# Swapping side chains on a minibinder for a DUF6193 protein

The binder covers a surface built from helices, a short strand and several loops, where leucines and aromatic rings lie among histidines and arginines. That surface belongs to a DUF6193 family natural product biosynthesis protein from Streptomyces, and the binder is a helical, 79-residue miniprotein.

Target sequence: MTDSDDPAACETPLVRRPVLPDLAAARLLGPAEFVEASWQALLLGWRAARDHYQVRRPDRPYPPVVPLLQAAYAHPRLRRLHPFTSHHSLNLSSCTEHPYLVQVPSVDPMADGRFRVRSARSADVIGWADTAGEAVALVAAHIPPGLGPAVAGADITQAVASGSRRPPSP

Starting binder: DEVDELAEFFEEHPEKLNTPELKEIFDGKIKDYDEKRRLAREAVKKLDPSIDVDNEDNWDELFQRIQFLFFMYAEELEE

Backbone model:
Amino acid sequence: MTDSDDPAACETPLVRRPVLPDLAAARLLGPAEFVEASWQALLLGWRAARDHYQVRRPDRPYPPVVPLLQAAYAHPRLRRLHPFTSHHSLNLSSCTEHPYLVQVPSVDPMADGRFRVRSARSADVIGWADTAGEAVALVAAHIPPGLGPAVAGADITQAVASGSRRPPSP
Amino acid sequence: DEVDELAEFFEEHPEKLNTPELKEIFDGKIKDYDEKRRLAREAVKKLDPSIDVDNEDNWDELFQRIQFLFFMYAEELEE
């Protein structure tokens, strides 16, 4: 009988936070390392939030933010952008520091299990998807030409100032 | 560090996540990320002035942690 494992009667009031990556250490290693750590932090954090919520509300749906993060991280170009969430919405930044630079559509995972995809420029809805994979495919279809991995704020300012002012390559 | 201090504060005082200030930020009324980020900083400063929220080097990490904690302890996600 598991009745003697009964801190069970009390365990809910003391919720432990997940062990997240050391983002400060990852930042010192470089922007690619920081981006990787940031993806893991979001995956671990939202999984913990969902799991804790579902213990308290087992019959309530949870927006599918974890499947969305998993699908976006599986995409070879999107995983190189810096992820952040606003509410449950996934945003991907070309800059690893505030102010963020969002140049691809964002995705809203909805409580009904669908995904609303919104333009980076206008926030207008550009489509709906029934699966995280379909949502990510729609985001990927709107990646601007030449979009590279996320960079630190000082580097993005410098690259924009020097690179985009130059005559086009032949 | 400030991230651990924030997590410990809300683990010890989960009812503080249900304050009007934090609820307004995460109940869908405010959609702009930069505005949420700014208002959350002000809310945490009121709730626990000992947490240094003025350190720009780590505030984005702290704000992401506040979102996890809010939705971890939320009474309801949405209507």
């Amino acid at each position: 009988m598991t009745d003697s494992d009964d801190p069970a009667a009390c365990e809910t009031p003391l919720v432990r936070r997940p062990v997240l990556p050391d983002l400060a250490a990852a930042r010192l290693l470089g922007p690619a390392e920081f981006v990787e750590a940031s993806w893991q932090a979001l995956l671990l954090g939202w999984r913990a939030a969902r799991d804790h919520y579902q213990v308290r509300r087992p019959d309530r749906p949870y927006p599918p933010v974890v499947p969305l993060l998993q699908a976006a991280y599986a995409h070879p170009r999107l995983r190189r952008l810096h992820p952040f969430t606003s509410h449950h919405s996934l945003n991907l930044s070309s800059c690893t520091e505030h102010p963020y630079l969002v140049q691809v559509p964002s995705v809203d995972p909805m409580a009904d299990g669908r995904f609303r995809v919104r333009s980076a420029r206008s926030a207008d809805v550009i489509g709906w998807a029934d699966t995280a994979g379909e949502a990510v495919a729609l985001v990927a279809a709107h990646i601007p030409p030449g979009l590279g991995p996320a960079v630190a704020g000082a580097d993005i300012t410098q690259a924009v100032a020097s690179g985009s002012r130059r005559p086009p390559s032949p | 560090d400030e991230v651990d201090e924030l997590a410990e504060f809300f683990e010890e005082h989960p009812e503080k996540l249900n304050t009007p200030e934090l609820k307004e930020i995460f109940d869908g009324k405010i959609k702009d990320y930069d505005e949420k980020r700014r208002l959350a900083r002000e809310a945490v400063k009121k709730l626990d002035p000992s947490i240094d929220v003025d350190n720009e080097d780590n505030w984005d990490e702290l704000f992401q942690r506040i979102q996890f904690l809010f939705f971890m302890y939320a009474e309801e996600l949405e209507e």

All structures and outcomes here are computed, and no experiment supports them. Each trial is compared with the template, the best design so far. Swapped residues always belong to the binder, and the residues they touch belong to the target.

## Phe71→Ala

Phe71, on the binder's fifth helix, rests against Trp46, His87 and His88. What happens with alanine there?

Computed binding goes down. Ala71 reaches only Trp46, suggesting that a large ring is needed to span the three residues.

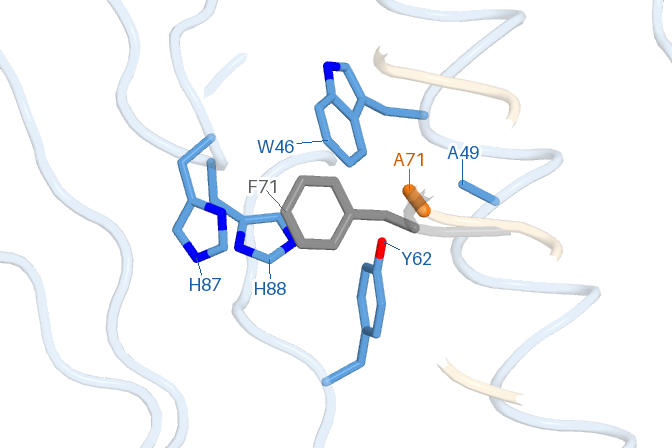
Phe71→Ala near Trp46, His87 and His88, with the old side chain gray, the new one orange and target residues blue. Only one of the repeated predictions is pictured each time, with dashes for its possible hydrogen bonds; the discussion ignores those that don't recur across predictions.

## Glu8→Trp and Met72→Arg

Glu8, on the first helix, grazes Arg17, while Met72 lies against Ala48, Ala49 and His52. How do tryptophan and arginine fare in their places?

The pair is predicted to be very harmful, and no reliable pose emerges. Arg72 may be repelled by nearby target arginines, but either swap could be responsible.

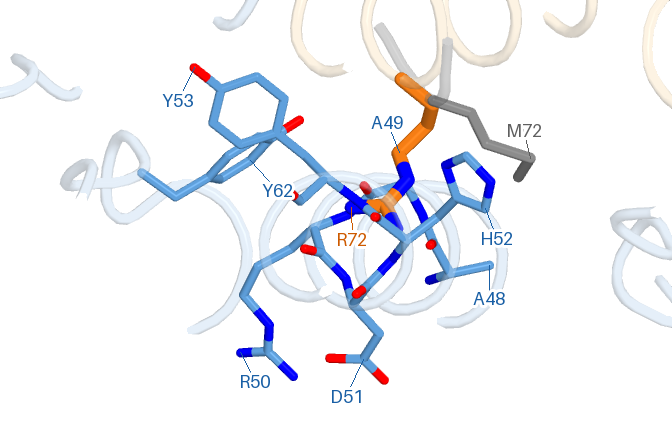
Met72→Arg, overlaid on the template's pose near Ala48, Ala49 and His52.

## Lys36→Ala and Leu77→Ala

Lys36, on the fourth helix, hydrogen-bonds to Ser86, and Leu77, in the tail, nestles against Tyr53, Tyr62 and Pro63. What if both become alanine?

The variant is predicted to bind much more weakly. Neither alanine keeps a steady contact, so two separate footholds disappear, and their shares of the loss are unknown.

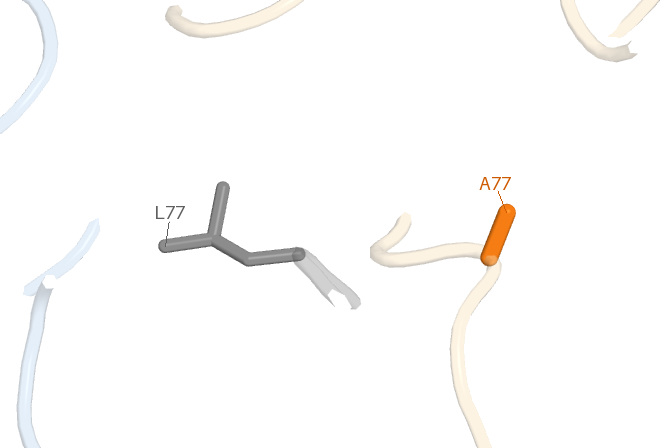
Leu77→Ala, with the old binder overlaid on the new pose and no target residue close enough to draw.

## Met72→Asp

Met72 touches Ala48, Ala49 and His52, and its backbone bonds to His52 and Arg56. How does aspartate compare?

It is computed to be strongly unfavorable. Asp72 gains hydrogen bonds and a salt bridge to Arg56 but leaves both alanines. The polar gains probably cannot repay the lost nonpolar packing and the cost of pulling a charge out of water.

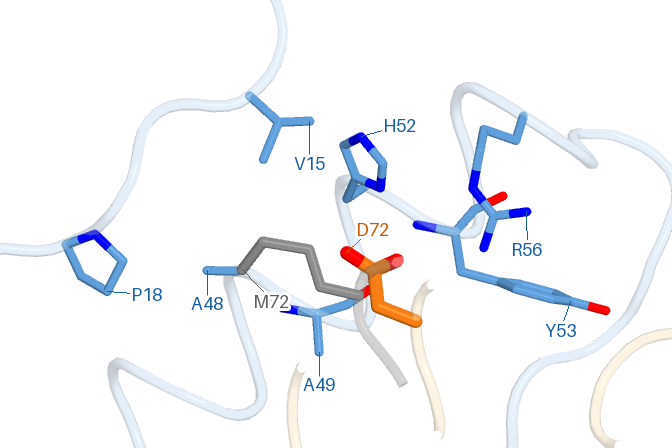
Met72→Asp near Ala48, Ala49, His52 and Arg56.

## Tyr33→Ile

Tyr33, on the fourth helix, sits against Phe84, Ser86 and Tyr100. What does isoleucine do here?

This swap is expected to hurt. Ile33 keeps Phe84 and Ser86 but misses Tyr100, apparently lacking the ring's reach.

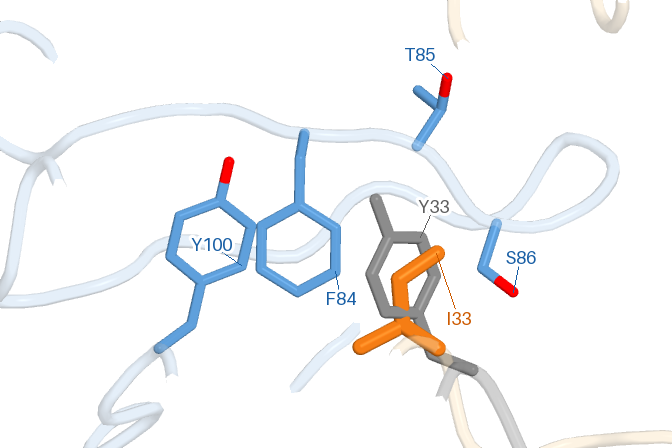
Tyr33→Ile near Phe84, Ser86 and Tyr100.

## Met72→Tyr

What if tyrosine takes over from Met72 against Ala48, Ala49 and His52?

Computed binding goes up, and this becomes the template. Tyr72 keeps those contacts, leans on Arg17 and hydrogen-bonds to the backbone of Val15. Its ring probably supplies the nonpolar cover that aspartate lacks, while its hydroxyl reaches a partner in the target loop.

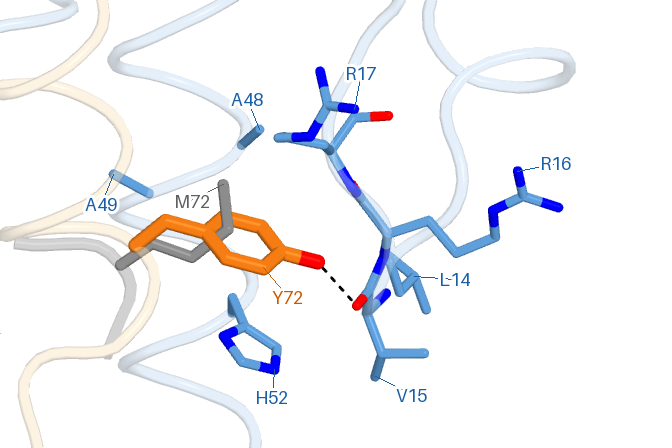
Met72→Tyr near Val15, Arg17, Ala48, Ala49 and His52.

## Asp57→Asn

The binder's Asp57 sits in a loop with no steady target contact. What follows from replacing it with neutral asparagine?

The swap is predicted to be harmless but no improvement, so the template stays. Asn57 touches Arg27, a peripheral contact that seems to add little.

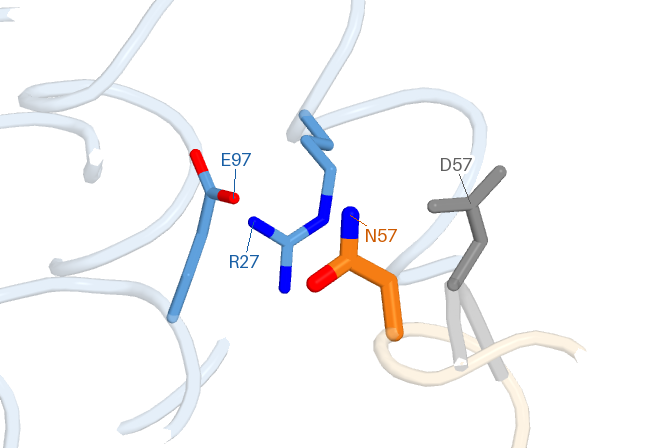
Asp57→Asn near Arg27 and Glu97.

## Tyr33→Leu and Lys36→Leu

Tyr33 covers Phe84, Ser86 and Tyr100, and Lys36 hydrogen-bonds to Ser86. How do two leucines compare?

Computed binding falls sharply, leaving no trustworthy pose. Leucine offers neither a ring nor a hydrogen-bonding side chain. That fits the isoleucine result at position 33, though this trial cannot separate the swaps.

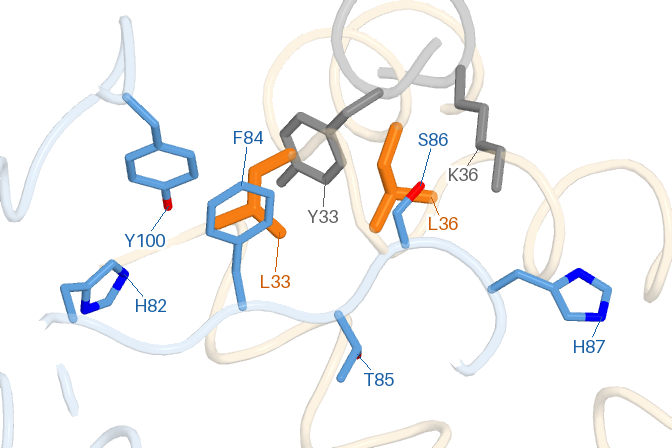
Tyr33→Leu and Lys36→Leu, overlaid on the template's pose near Phe84, Ser86 and Tyr100.

## Phe71→Ala and Tyr72→Phe

Phe71 meets Trp46, His87 and His88, while Tyr72 stretches from His52 to Val15. What if the first loses its ring and the second its hydroxyl?

The combination is predicted to be very harmful. Ala71 keeps only Trp46, and Phe72 holds Ala48, Ala49 and His52 but loses Val15, Arg17 and Arg56. The drop exceeds that of Phe71→Ala alone on the earlier template, hinting that the hydroxyl matters.

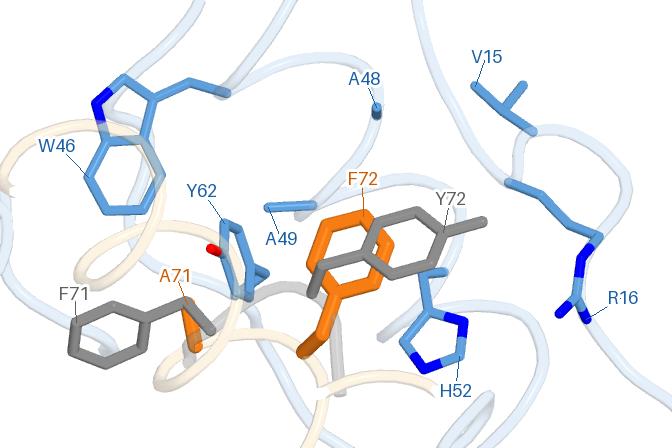
Tyr72→Phe and Phe71→Ala near Val15, Trp46 and His52.

## Glu75→Pro

Glu75, in the tail, bonds through its backbone to the target's Arg57. What is the effect of proline?

It is computed to be unfavorable. The backbone bond survives, but the binder's Leu77 slips off Pro63. Proline may constrain the tail awkwardly, and it also removes a negative charge near target arginines.

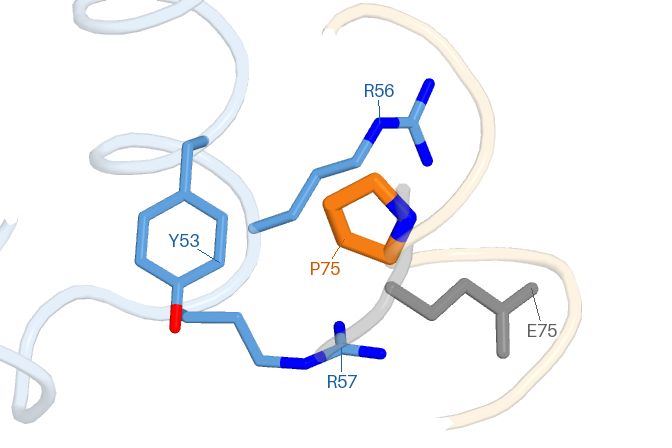
Glu75→Pro near the target's Tyr53, Arg56 and Arg57.

## Gln64→Trp and Tyr72→Met

Gln64, on the fifth helix, brushes Leu42, and Tyr72 touches Val15, Arg17, Ala48, Ala49 and His52. What comes of tryptophan at 64 with methionine restored at 72?

Much weaker binding is predicted, with no dependable pose. Methionine held a pose in the starting design, so crowding by Trp64 is plausible, although that swap is not tested alone.

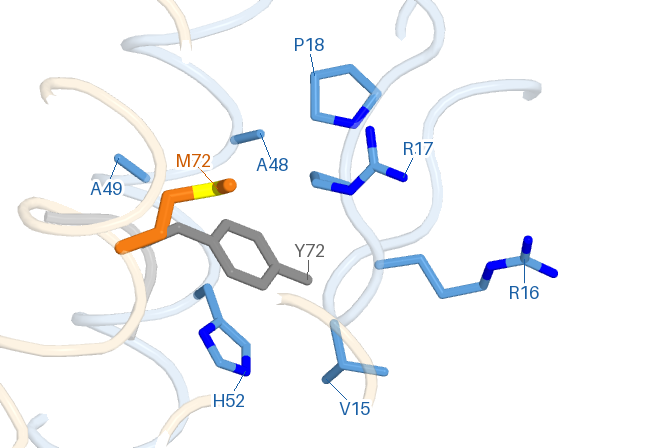
Tyr72→Met, overlaid on the template's pose near Val15, Arg17 and His52.

## Ala7→Glu and Glu11→Asp

On the first helix, Ala7 skims Arg17, while Glu11 lies against it and forms a salt bridge. What do an extra acid and a shorter one change?

This variant is predicted to bind more tightly and becomes the template. Asp11 keeps the salt bridge, Glu7 only grazes Arg17, and the binder's Leu77 gains His88. Extra negative charge may suit the arginine, but the contacts do not clearly explain the gain or credit either swap.

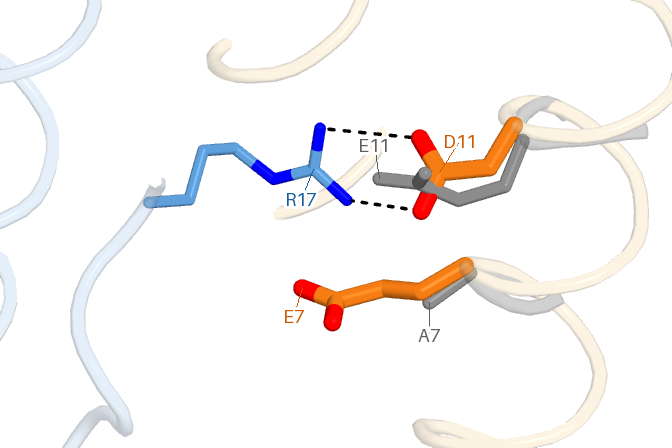
Glu11→Asp and Ala7→Glu near Arg17.

## Phe71→Ala and Glu75→Pro

Phe71 spans Trp46, His87 and His88, and Glu75's backbone holds the target's Arg57. How do alanine and proline behave together?

They are expected to hurt. Ala71 again keeps just Trp46, and Pro75 trades the Arg57 bond for contact with Tyr53. Each swap is unfavorable alone, and neither appears to offset the other.

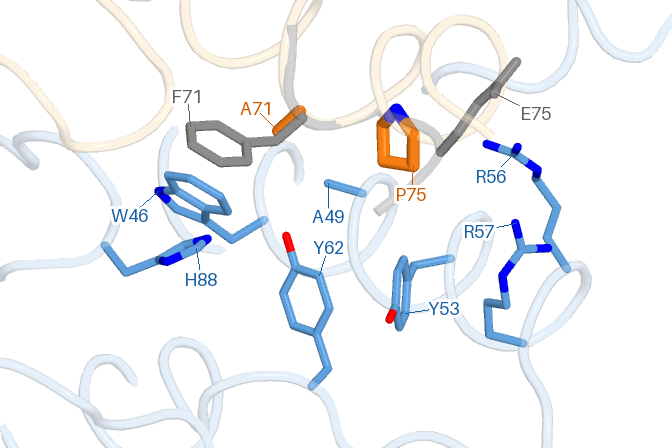
Phe71→Ala and Glu75→Pro near Trp46, Tyr53, Arg57 and His88.

## Gln67→Glu

Gln67, on the fifth helix, touches Trp46 and hydrogen-bonds to Thr85 and the backbones of Thr85 and His87. What does its charged counterpart do?

Computed binding holds level, and the template stays. Glu67 loses the Thr85 backbone bond but keeps the other two, while the binder's Gln64 picks up that backbone, perhaps compensating.

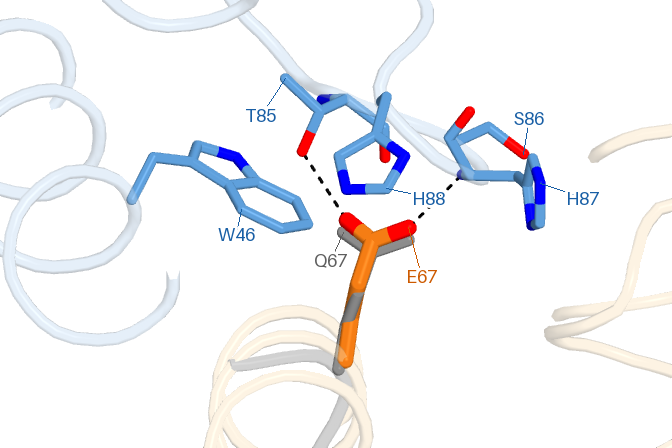
Gln67→Glu near Trp46, Thr85 and His87.

## Arg37→Phe and Phe71→Ala

Arg37, on the fourth helix, leans on His98, and Phe71 on Trp46, His87 and His88. What if 37 gains a ring as 71 loses one?

The pair is computed to be strongly unfavorable. Phe37 still meets His98, but Ala71 loses both its histidines and the binder's Gln67 lets go of His87. Arg37→Phe may add to the cost of Ala71, but it is never isolated.

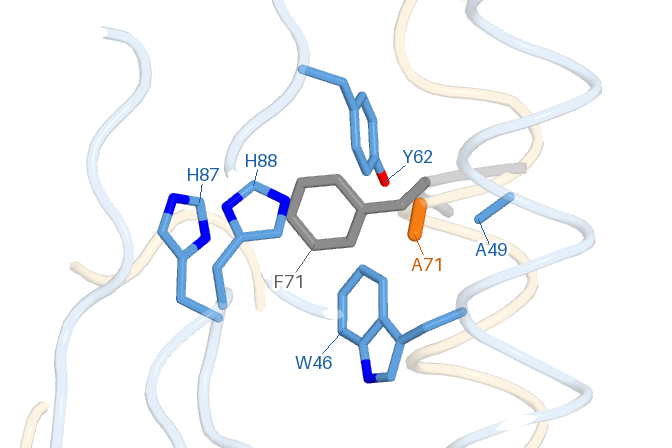
Phe71→Ala near Trp46, His87 and His88.

## Asp57→Asn

In the current template, the binder's Asp57 just grazes Arg27. How does asparagine fare in this setting?

Predicted binding is essentially unchanged, and the swap is not kept. Asn57 also only grazes Arg27, so this charge seems to matter little.

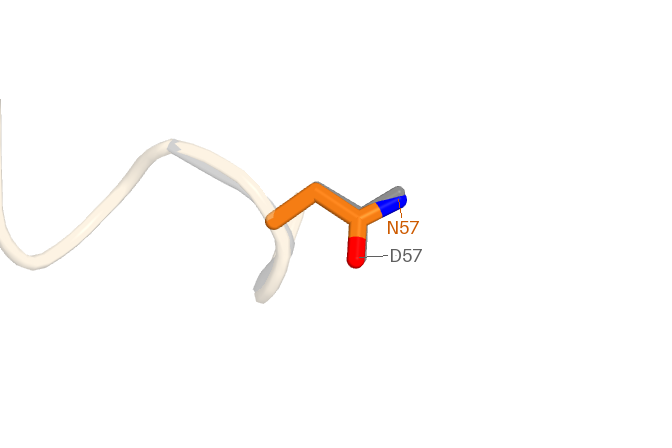
Asp57→Asn, with no target residue close enough to draw.

## What this target wants

The best design carries Ala7→Glu, Glu11→Asp and Met72→Tyr, and is predicted to bind much more tightly than the start.

Final binder: DEVDELEEFFDEHPEKLNTPELKEIFDGKIKDYDEKRRLAREAVKKLDPSIDVDNEDNWDELFQRIQFLFFYYAEELEE

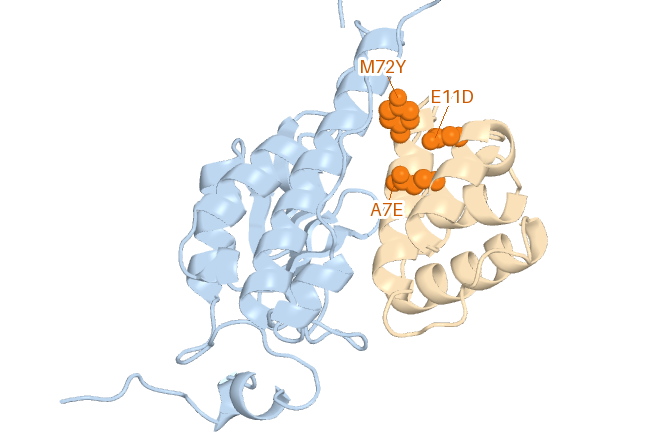
The final complex, with the target pale blue, the binder pale orange and the changed side chains as orange spheres.

The predictions favor aromatic rings at three binder positions: Phe71 against Trp46, His87 and His88; Tyr72 reaching from His52 to the Val15 backbone; and Tyr33 across Phe84 and Tyr100. The binder's Phe68, never swapped, also packs broadly against Leu20, Leu42 and Trp46.

Around these, the modelled interface suits acids at binder positions 7 and 11 near Arg17, and glutamine or glutamate at 67 beside Thr85. The binder's Lys36 and Leu77 look worth keeping, though they are only tested alongside other swaps, while its position 57 takes aspartate or asparagine equally.

The predictions disfavor shrinking the rings at 33 and 71, aspartate at 72 and proline at 75. Tryptophan at 8 or 64, arginine at 72 and phenylalanine at 37 are suspect too, on the weaker evidence of paired swaps.